Side-chain swaps in a minibinder against a flavin reductase like protein

The target is a flavin reductase like domain-containing protein from Alphaproteobacteria, with the sequence: MTHPIEAGLWREAMGGFLTGVTVVTTLSGDRIAGTAVNAFSAVSQSPPLLLVCLDRSSRSLEAIRSAGFFAVNILSETHMDVVRRFSSKSAEDRFQGVAHAPATTGAPVLTGSVAWFDCRVHAIHDGGDHEIVVGRVLELGSDKAAAPLAYHRGNIWCLNSREPVPEGRA

The starting design is a helical minibinder of 85 residues: GEEERREKEREFRETLRRLKELAEEMERVVEEGDGEENRRRFRELFAEFKEEMRRHAELGNALGLPKIEVYKMMVKVLEKMEELE

Backbone model:
């Protein structure tokens, strides 16, 4: 019989993969809802598909299922305080003081994002303790001047250096 | 200053009024039919609606005013567009 993988070892190993930080946003009744997510990926260009993975217990997952749409907001350095709000359990007014506007679906887009994707829910697949939400992109935007936040080994980092790695793999 | 804020507040209210008018017109277009002329007219109105929405949201962000009403309006407008398609 195989043993379960220890949660600490799982987190340590998965944390080695450098990612951006996103906030996934939607509407929940008369409220704007959202949660921070780093499990984001492009899926297809034609048709335009992406995915995000959300914990089965997430209130944002329930909101997305009910609404049928969501936006993915790739966060910039100007969103550091936003990340803290979406991670806080005590945030009653998560969007207060956060600049946002509706995209075509009605999903909230955060002003100043590096990029954003306005999606209809295309499919939701079982992912164990998460669900894999595939979005069909209806509208998108990007800001080439915005510097992204990075997530690595459980920490959020700003990209302070502007020196690219020289071309070539060596 | 305070005069600049009052002007923005006026624009915020005016853009909301305009959004409501555009949404009502789009609904009328859907009620009138689903031919190519109806689809063309709806798309023209929708483009105006999106531009007005962008301006309204900018003002709301600058003023710190709630915008949930226009989010719900956008949802309804998209549903109408999809009825024509």
């Amino acid at each position: 019989m195989t043993h379960p993988i220890e949660a600490g070892l799982w987190r340590e190993a998965m944390g080695g993969f450098l990612t951006g930080v996103t906030v996934v946003t939607t509407l929940s009744g008369d409220r704007i809802a959202g949660t921070a997510v780093n499990a984001f990926s492009a899926v297809s260009q034609s048709p335009p598909l992406l995915l995000v993975c959300l914990d089965r217990s997430s209130r944002s997952l329930e909101a997305i299922r009910s609404a049928g749409f969501f936006a993915v907001n790739i966060l910039s350095e100007t969103h550091m305080d936003v990340v803290r709000r979406f991670s806080s359990k005590s945030a009653e007014d998560r969007f207060q003081g956060v600049a946002h506007a509706p995209a075509t679906t009605g999903a909230p887009v955060l002003t100043g994002s590096v990029a954003w994707f306005d999606c209809r829910v295309h499919a939701i697949h079982d992912g164990g303790d998460h669900e894999i939400v595939v979005g069909r992109v209806l509208e998108l935007g990007s800001d080439k001047a915005a510097a992204p936040l990075a997530y690595h080994r459980g920490n959020i980092w700003c990209l302070n250096s502007r020196e690219p790695v020289p071309e070539g793999r060596a | 200053g305070e005069e600049e804020r009052r002007e923005k507040e006026r624009e915020f209210r005016e853009t909301l009024r305009r959004l409501k008018e555009l949404a009502e017109e789009m609904e009328r277009v859907v009620e009138e039919g689903d031919g190519e002329e109806n689809r063309r007219r709806f798309r023209e109105l929708f483009a105006e609606f999106k531009e007005e929405m962008r301006r309204h949201a900018e003002l709301g962000n600058a003023l710190g005013l709630p915008k949930i009403e226009v989010y719900k309006m956008m949802v309804k407008v998209l549903e109408k567009m999809e009825e024509l398609e």

The site consists of target strands and their adjoining loops. The target's A99 to P108 run through its middle, offering small side chains, a histidine and exposed backbone. Beside them lie the target's nonpolar L27, I32 and F69 and its charged D30, R120 and E139. The binder faces this surface with its second and third helices and the loop between them.

Every structure and every verdict on binding here comes from computation rather than experiment. Each variant carries two swaps and is compared with the reference, the best design so far, from which it is made.

The first variant combines M74->Q and E82->Q in the third helix. M74 lies against target T104 and G106, and E82 forms a salt bridge with target R120. Predicted binding is far down against the reference. The variant has no reliably placed complex, so contacts cannot explain the loss or assign it to either swap.

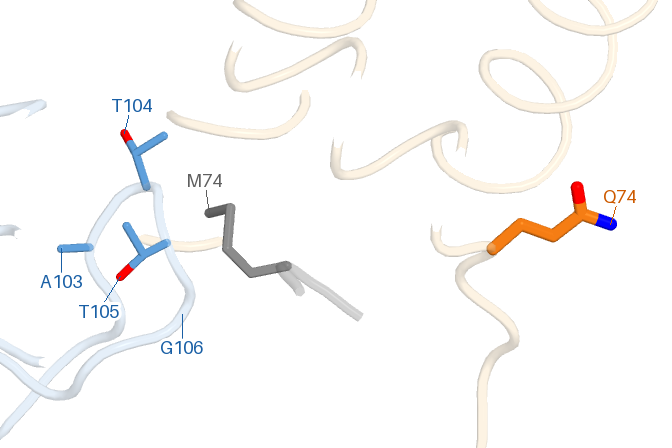
M74->Q near target T104 and G106, overlaid on the reference pose, with the old side chain gray, the new one orange and target residues blue. Each close-up shows one of several predicted models, with close polar atoms joined by dashes; the discussion ignores those that don't recur across predictions.

Next come M53->L, where the second helix meets target P102, and I68->A, where the third meets target D30 and R31. With this pair, computed binding suffers badly, and no dependable pose emerges. Alanine removes most of a contacting side chain and leucine branches where methionine is slender, so either could spoil the fit.

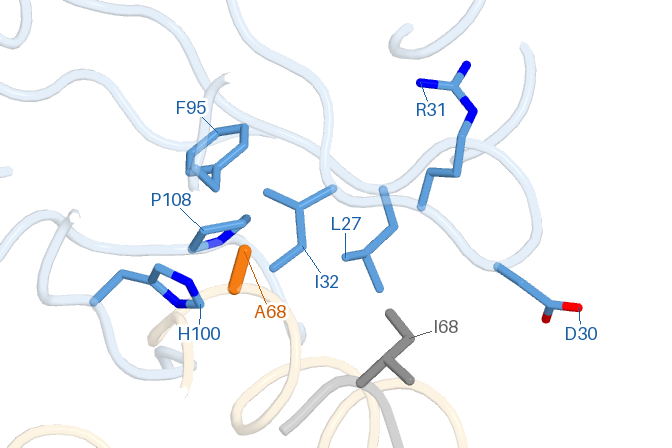
I68->A overlaid on the reference pose, near target D30, R31 and I32.

F46->Y changes a residue resting on target T104, and is paired with Y71->Q. The binder's Y71 lies among target L27, I32, H100, A101, P102 and P108, hydrogen bonding to H100 and the backbone of A101. In this variant the modelled interaction is greatly weakened, and the binder's position is uncertain. Glutamine can form hydrogen bonds but probably cannot replace the broad ring, although the effect of F46->Y is not separated out.

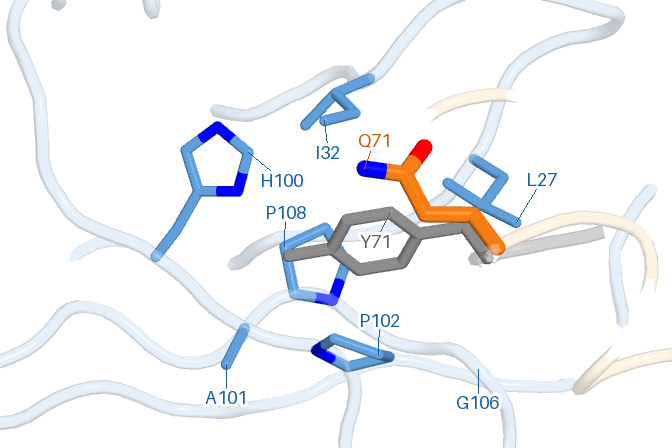
Y71->Q overlaid on the reference pose, among target L27, I32, H100 and P102.

Y71->L replaces the same tyrosine, while L78->W enlarges a third-helix residue touching target T104 and T105. The variant shows much poorer predicted binding and yields no trustworthy complex. Leucine is nonpolar but has neither a flat ring nor a hydroxyl, and tryptophan may also be too bulky beside the threonines.

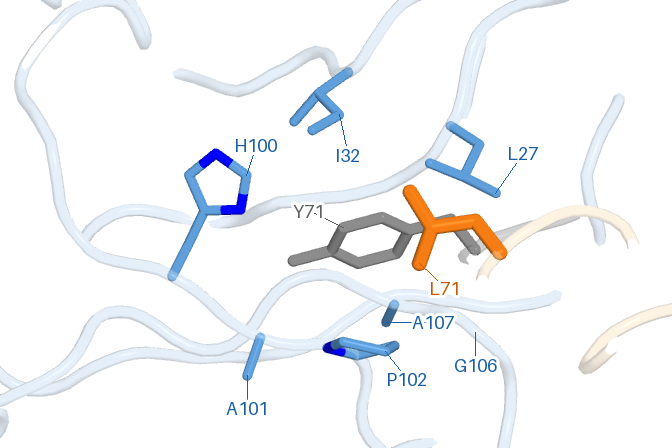
Y71->L overlaid on the reference pose, with target L27, I32, H100 and A101.

I68->F and K72->Y put aromatic rings early in the third helix, where I68 touches target D30 and R31 and K72 pairs with the charge of D30. Following these swaps, the target is expected to be bound far worse than by the reference. The pose is unresolved, but two large, uncharged rings plausibly suit this charged patch poorly.

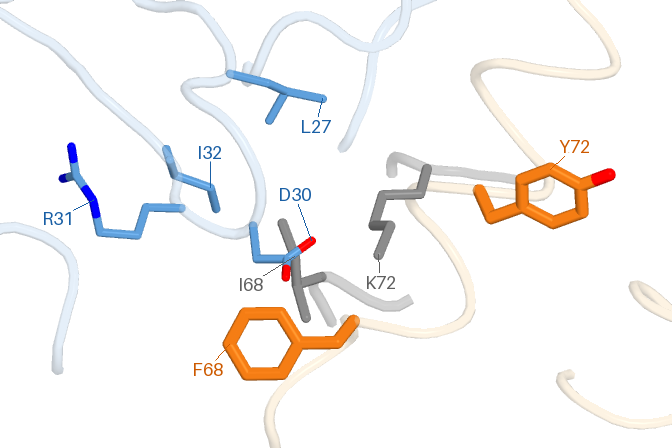
I68->F and K72->Y overlaid on the reference pose, beside target L27, D30, R31 and I32.

M53->Q and L78->F alter the residues lying on target P102 and on target T104 and T105, respectively. They leave the design a stronger binder in prediction, and both are carried into the new reference. Q53 keeps its contact with target P102 and adds a hydrogen bond to that residue's backbone. F78 still covers the two threonines and now reaches target L138. Either the amide's polar contact or the ring's longer reach could account for the gain.

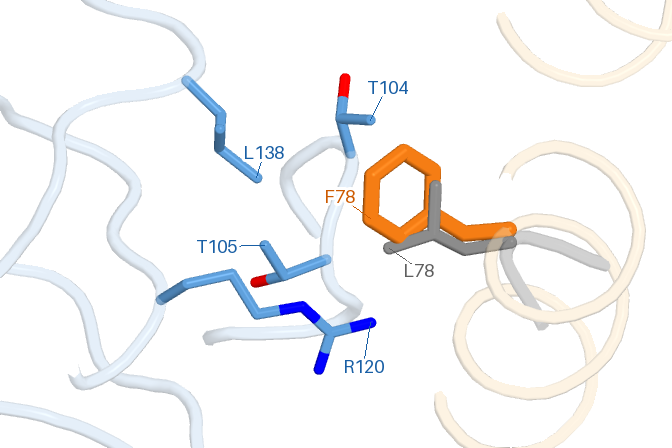
L78->F with target T104, T105, R120 and L138.

In this reference, K50 of the second helix only grazes target T104 and E139, while V75 of the third sits against target F69. With K50->M and V75->L on the binder, computed binding is sharply down. M50 merely brushes target P102 and T104, and L75 touches target L27 as well as F69. These contacts do not explain the loss, but they show that touching more of the target need not help.

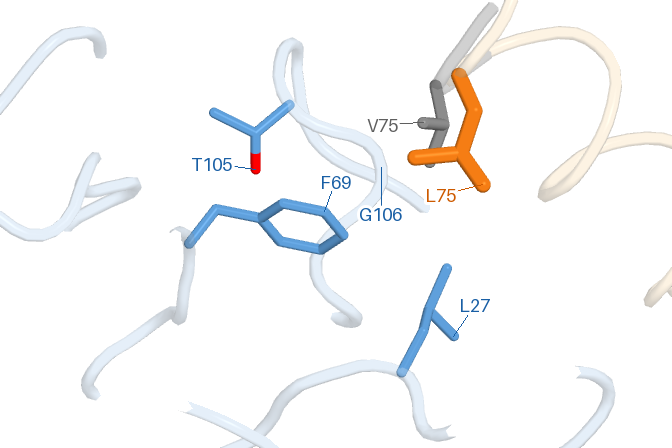
V75->L with target L27, F69, T105 and G106.

K67->E and Y71->E place two acids near target H100. K67, in the binder's loop, lies against that histidine and bonds to its backbone, while Y71 occupies the patch alongside. Here predicted binding suffers severely, with no credible pose. A likely cost is burying a carboxylate among the largely nonpolar neighbours of the tyrosine, though the charge reversal in the loop may contribute.

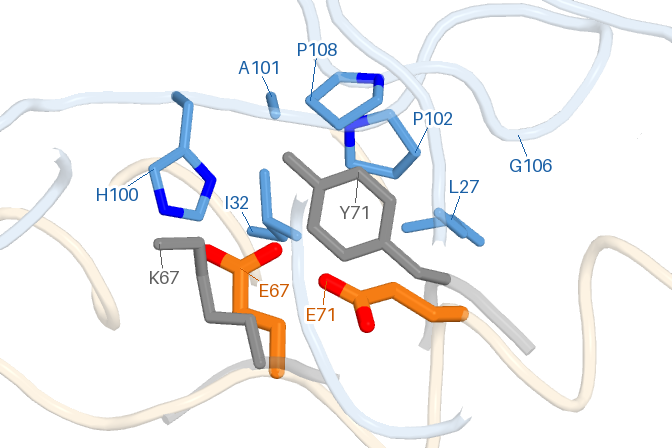
K67->E and Y71->E overlaid on the reference pose, near target I32, H100, A101 and P102.

Q53->F replaces the amide bonded to the backbone of target P102, and K72->E replaces the salt-bridge partner of target D30. The modelled interaction is much weakened, and the binder cannot be placed with confidence. Phenylalanine cannot make the side-chain hydrogen bond, and glutamate would be expected to repel the aspartate, so both swaps are suspect.

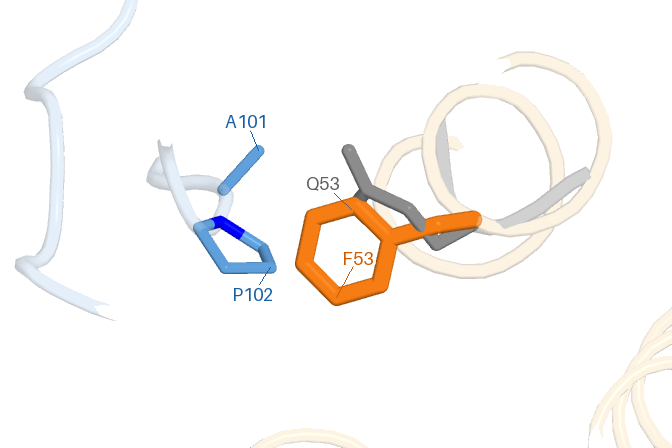
Q53->F overlaid on the reference pose, beside target A101 and P102.

N61->S shortens a second-helix residue that touches target A99 and bonds to the backbone of target H100. It comes with I68->R, at a position resting on target D30. The variant shows far poorer computed binding. Neither new residue holds a steady contact, Y71 loses target I32, and K72 loses its bridge to target D30. Serine is probably too short to reach, and an arginine near an acid evidently does not guarantee a salt bridge.

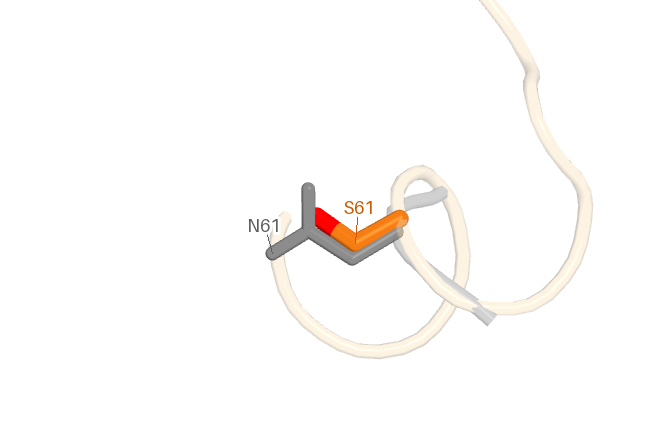
N61->S with the reference binder overlaid on the variant's pose, and no target residue near enough to draw.

K67->L changes the loop residue bonded to the backbone of target H100, and M74->Q changes one now lying across target P102, T104 and G106. Following these swaps, the target is predicted to be bound better, and the variant becomes the reference. L67 loses the hydrogen bond but stays against the histidine. Q74 keeps the methionine's contacts and adds a bond to the backbone of target T104, while the binder's V70 comes to rest on target P102. The new bond may help, but the credit cannot be divided. Since M74->Q also appears in the first variant, its effect seems to depend on the residues that accompany it.

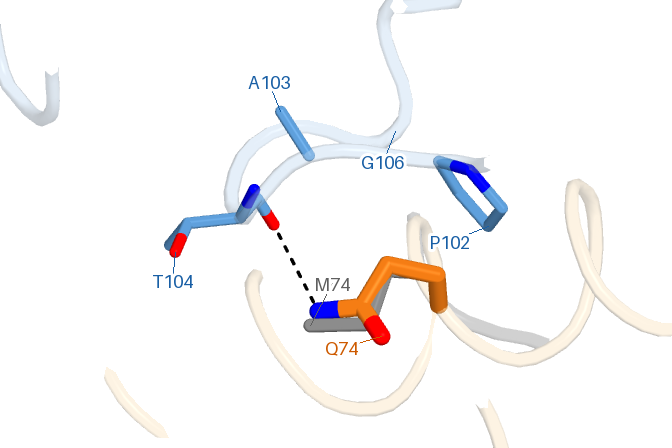
M74->Q with target P102, A103, T104 and G106.

N61->W and V75->I enlarge the residues that meet target A99 and H100 and target F69, respectively. They leave the design a weaker binder in the model. W61 retains the backbone bond and reaches target V98, I75 stays on target F69, and F46 settles on target T104. However, L67 parts from target H100 and Y71 from target I32, suggesting that the added bulk shifts the binder at the expense of central contacts.

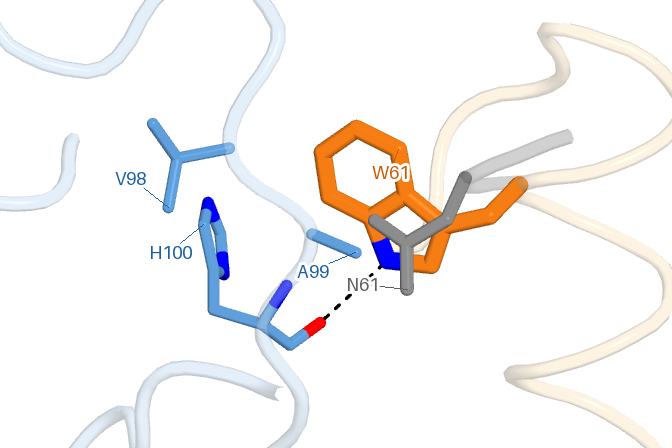
N61->W with target V98, A99 and H100.

F46->M alters a residue that only skims target T104, and Y71->F removes the hydroxyl that bonds to target H100 and A101. Predicted binding is far down against the reference. M46 makes no lasting contact, while F71 keeps nearly all the ring's packing but neither hydrogen bond. Given how marginal F46 is, the missing hydroxyl is the likelier cause, although it is not tested alone.

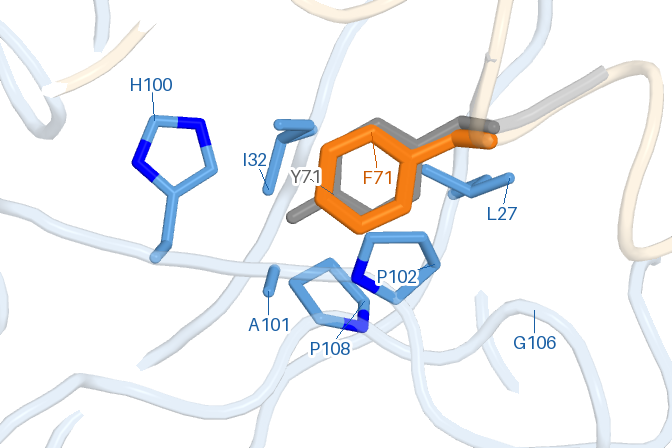
Y71->F among target L27, I32, H100, A101 and P102.

N61->S returns alongside K72->P, so that the backbone bond to target H100 and the salt bridge to target D30 are both involved. Computed binding suffers heavily, and no reliable complex is found. Besides removing the positive charge, proline lacks a backbone amide hydrogen and may distort the third helix right next to Y71.

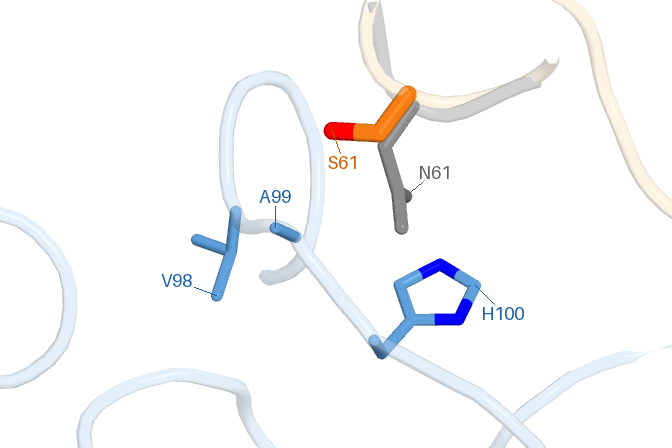
N61->S overlaid on the reference pose, near target V98, A99 and H100.

M26->L changes a first-helix residue with no steady target contact, and E82->Q neutralises the partner of target R120. In this variant the predicted interaction is roughly preserved, and the reference stays. Neither new residue engages the target, and the salt bridge that K50 makes with target E139 in the reference also disappears. Both bridges therefore appear dispensable here. The variant even contains both glutamines of the first variant, which again points to the importance of context.

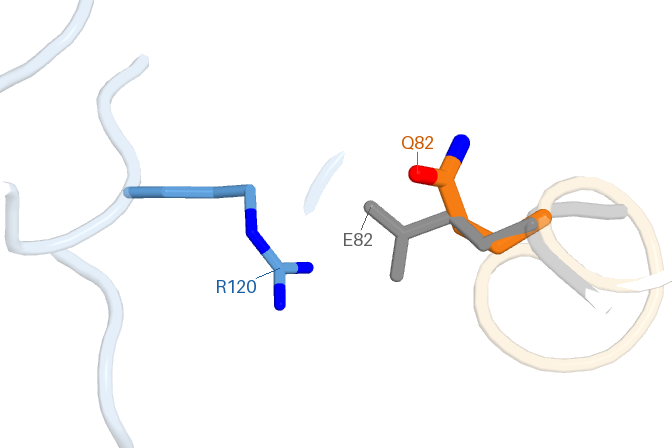
E82->Q with target R120.

I68->K and V70->Y change third-helix residues lying on target D30 and P102, respectively. The variant shows much poorer modelled binding. K68 scarcely reaches the aspartate, Y70 remains on the proline, and M81 gains a contact with target T104. Meanwhile Q53 no longer rests on target P102, L67 leaves target H100, and K72 loses its bridge to target D30. The larger ring may crowd its neighbours, or the added lysine may disturb the existing charge pair.

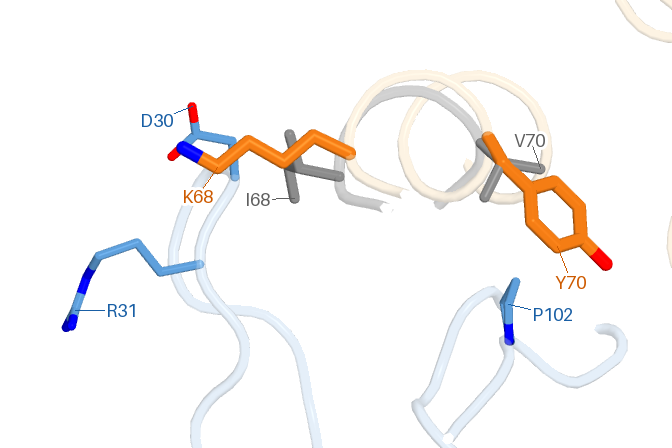
I68->K and V70->Y with target D30, R31 and P102.

K50->H replaces a lysine that bonds to target T104 and pairs with target E139, and F78->H replaces the ring on target T104, T105 and L138. Following these swaps, the target is expected to be bound about as well as by the reference, which is retained. H50 has no steady contact, H78 keeps the threonines but not the leucine, and I68 regains target R31. A smaller, more polar ring thus seems adequate at binder position 78, at least in this pairing.

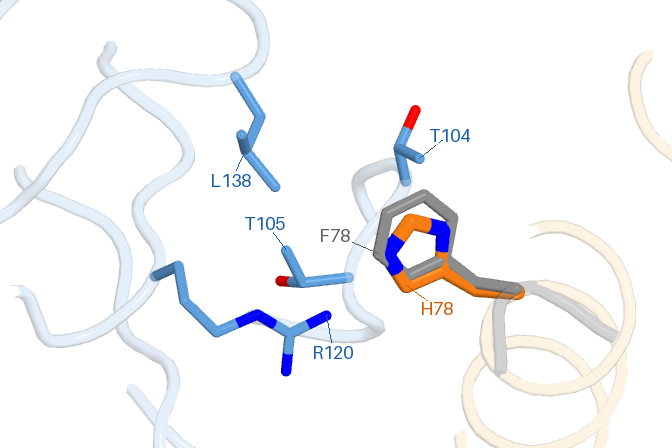
F78->H with target T104, T105, R120 and L138.

The best design overall carries M53->Q, K67->L, M74->Q and L78->F. Its predicted binding is far better than that of the start, and its interface is modelled with confidence. Its sequence is: GEEERREKEREFRETLRRLKELAEEMERVVEEGDGEENRRRFRELFAEFKEEQRRHAELGNALGLPLIEVYKMQVKVFEKMEELE

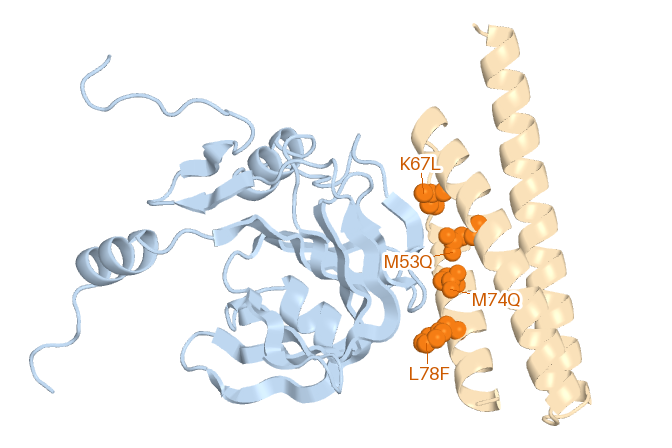
The whole final complex, with the target pale blue, the binder pale orange and the side chains that differ from the start as orange spheres.

The predictions favor a binder built around tyrosine at position 71, with its ring among target L27, I32, P102 and P108 and its hydroxyl bonded to target H100 and A101. Every variant that replaces it fares far worse, even with phenylalanine. Around it they favor amides that can reach exposed target backbone: N61 at target H100, Q74 at target T104, and Q53 at target P102, although Q53 keeps only its packing in the final model. They also favor leucine at 67 against target H100, compact valines at 70 and 75 against target P102 and F69, and a moderate ring at 78 over target T104 and T105. At target D30, the preferred binder residues are I68 and the positively charged K72, whereas the salt bridges from K50 and E82 seem optional.

The predictions argue against acids at binder positions 67, 71 and 72, proline within the third helix, a shortened side chain at 61, a positive charge at 68, and extra bulk at 61, 70 or 75. Because the swaps all come in pairs, each of these preferences is an inference. Taken together, they favor adding contacts only where the packing and hydrogen bonds around the binder's Y71 stay intact.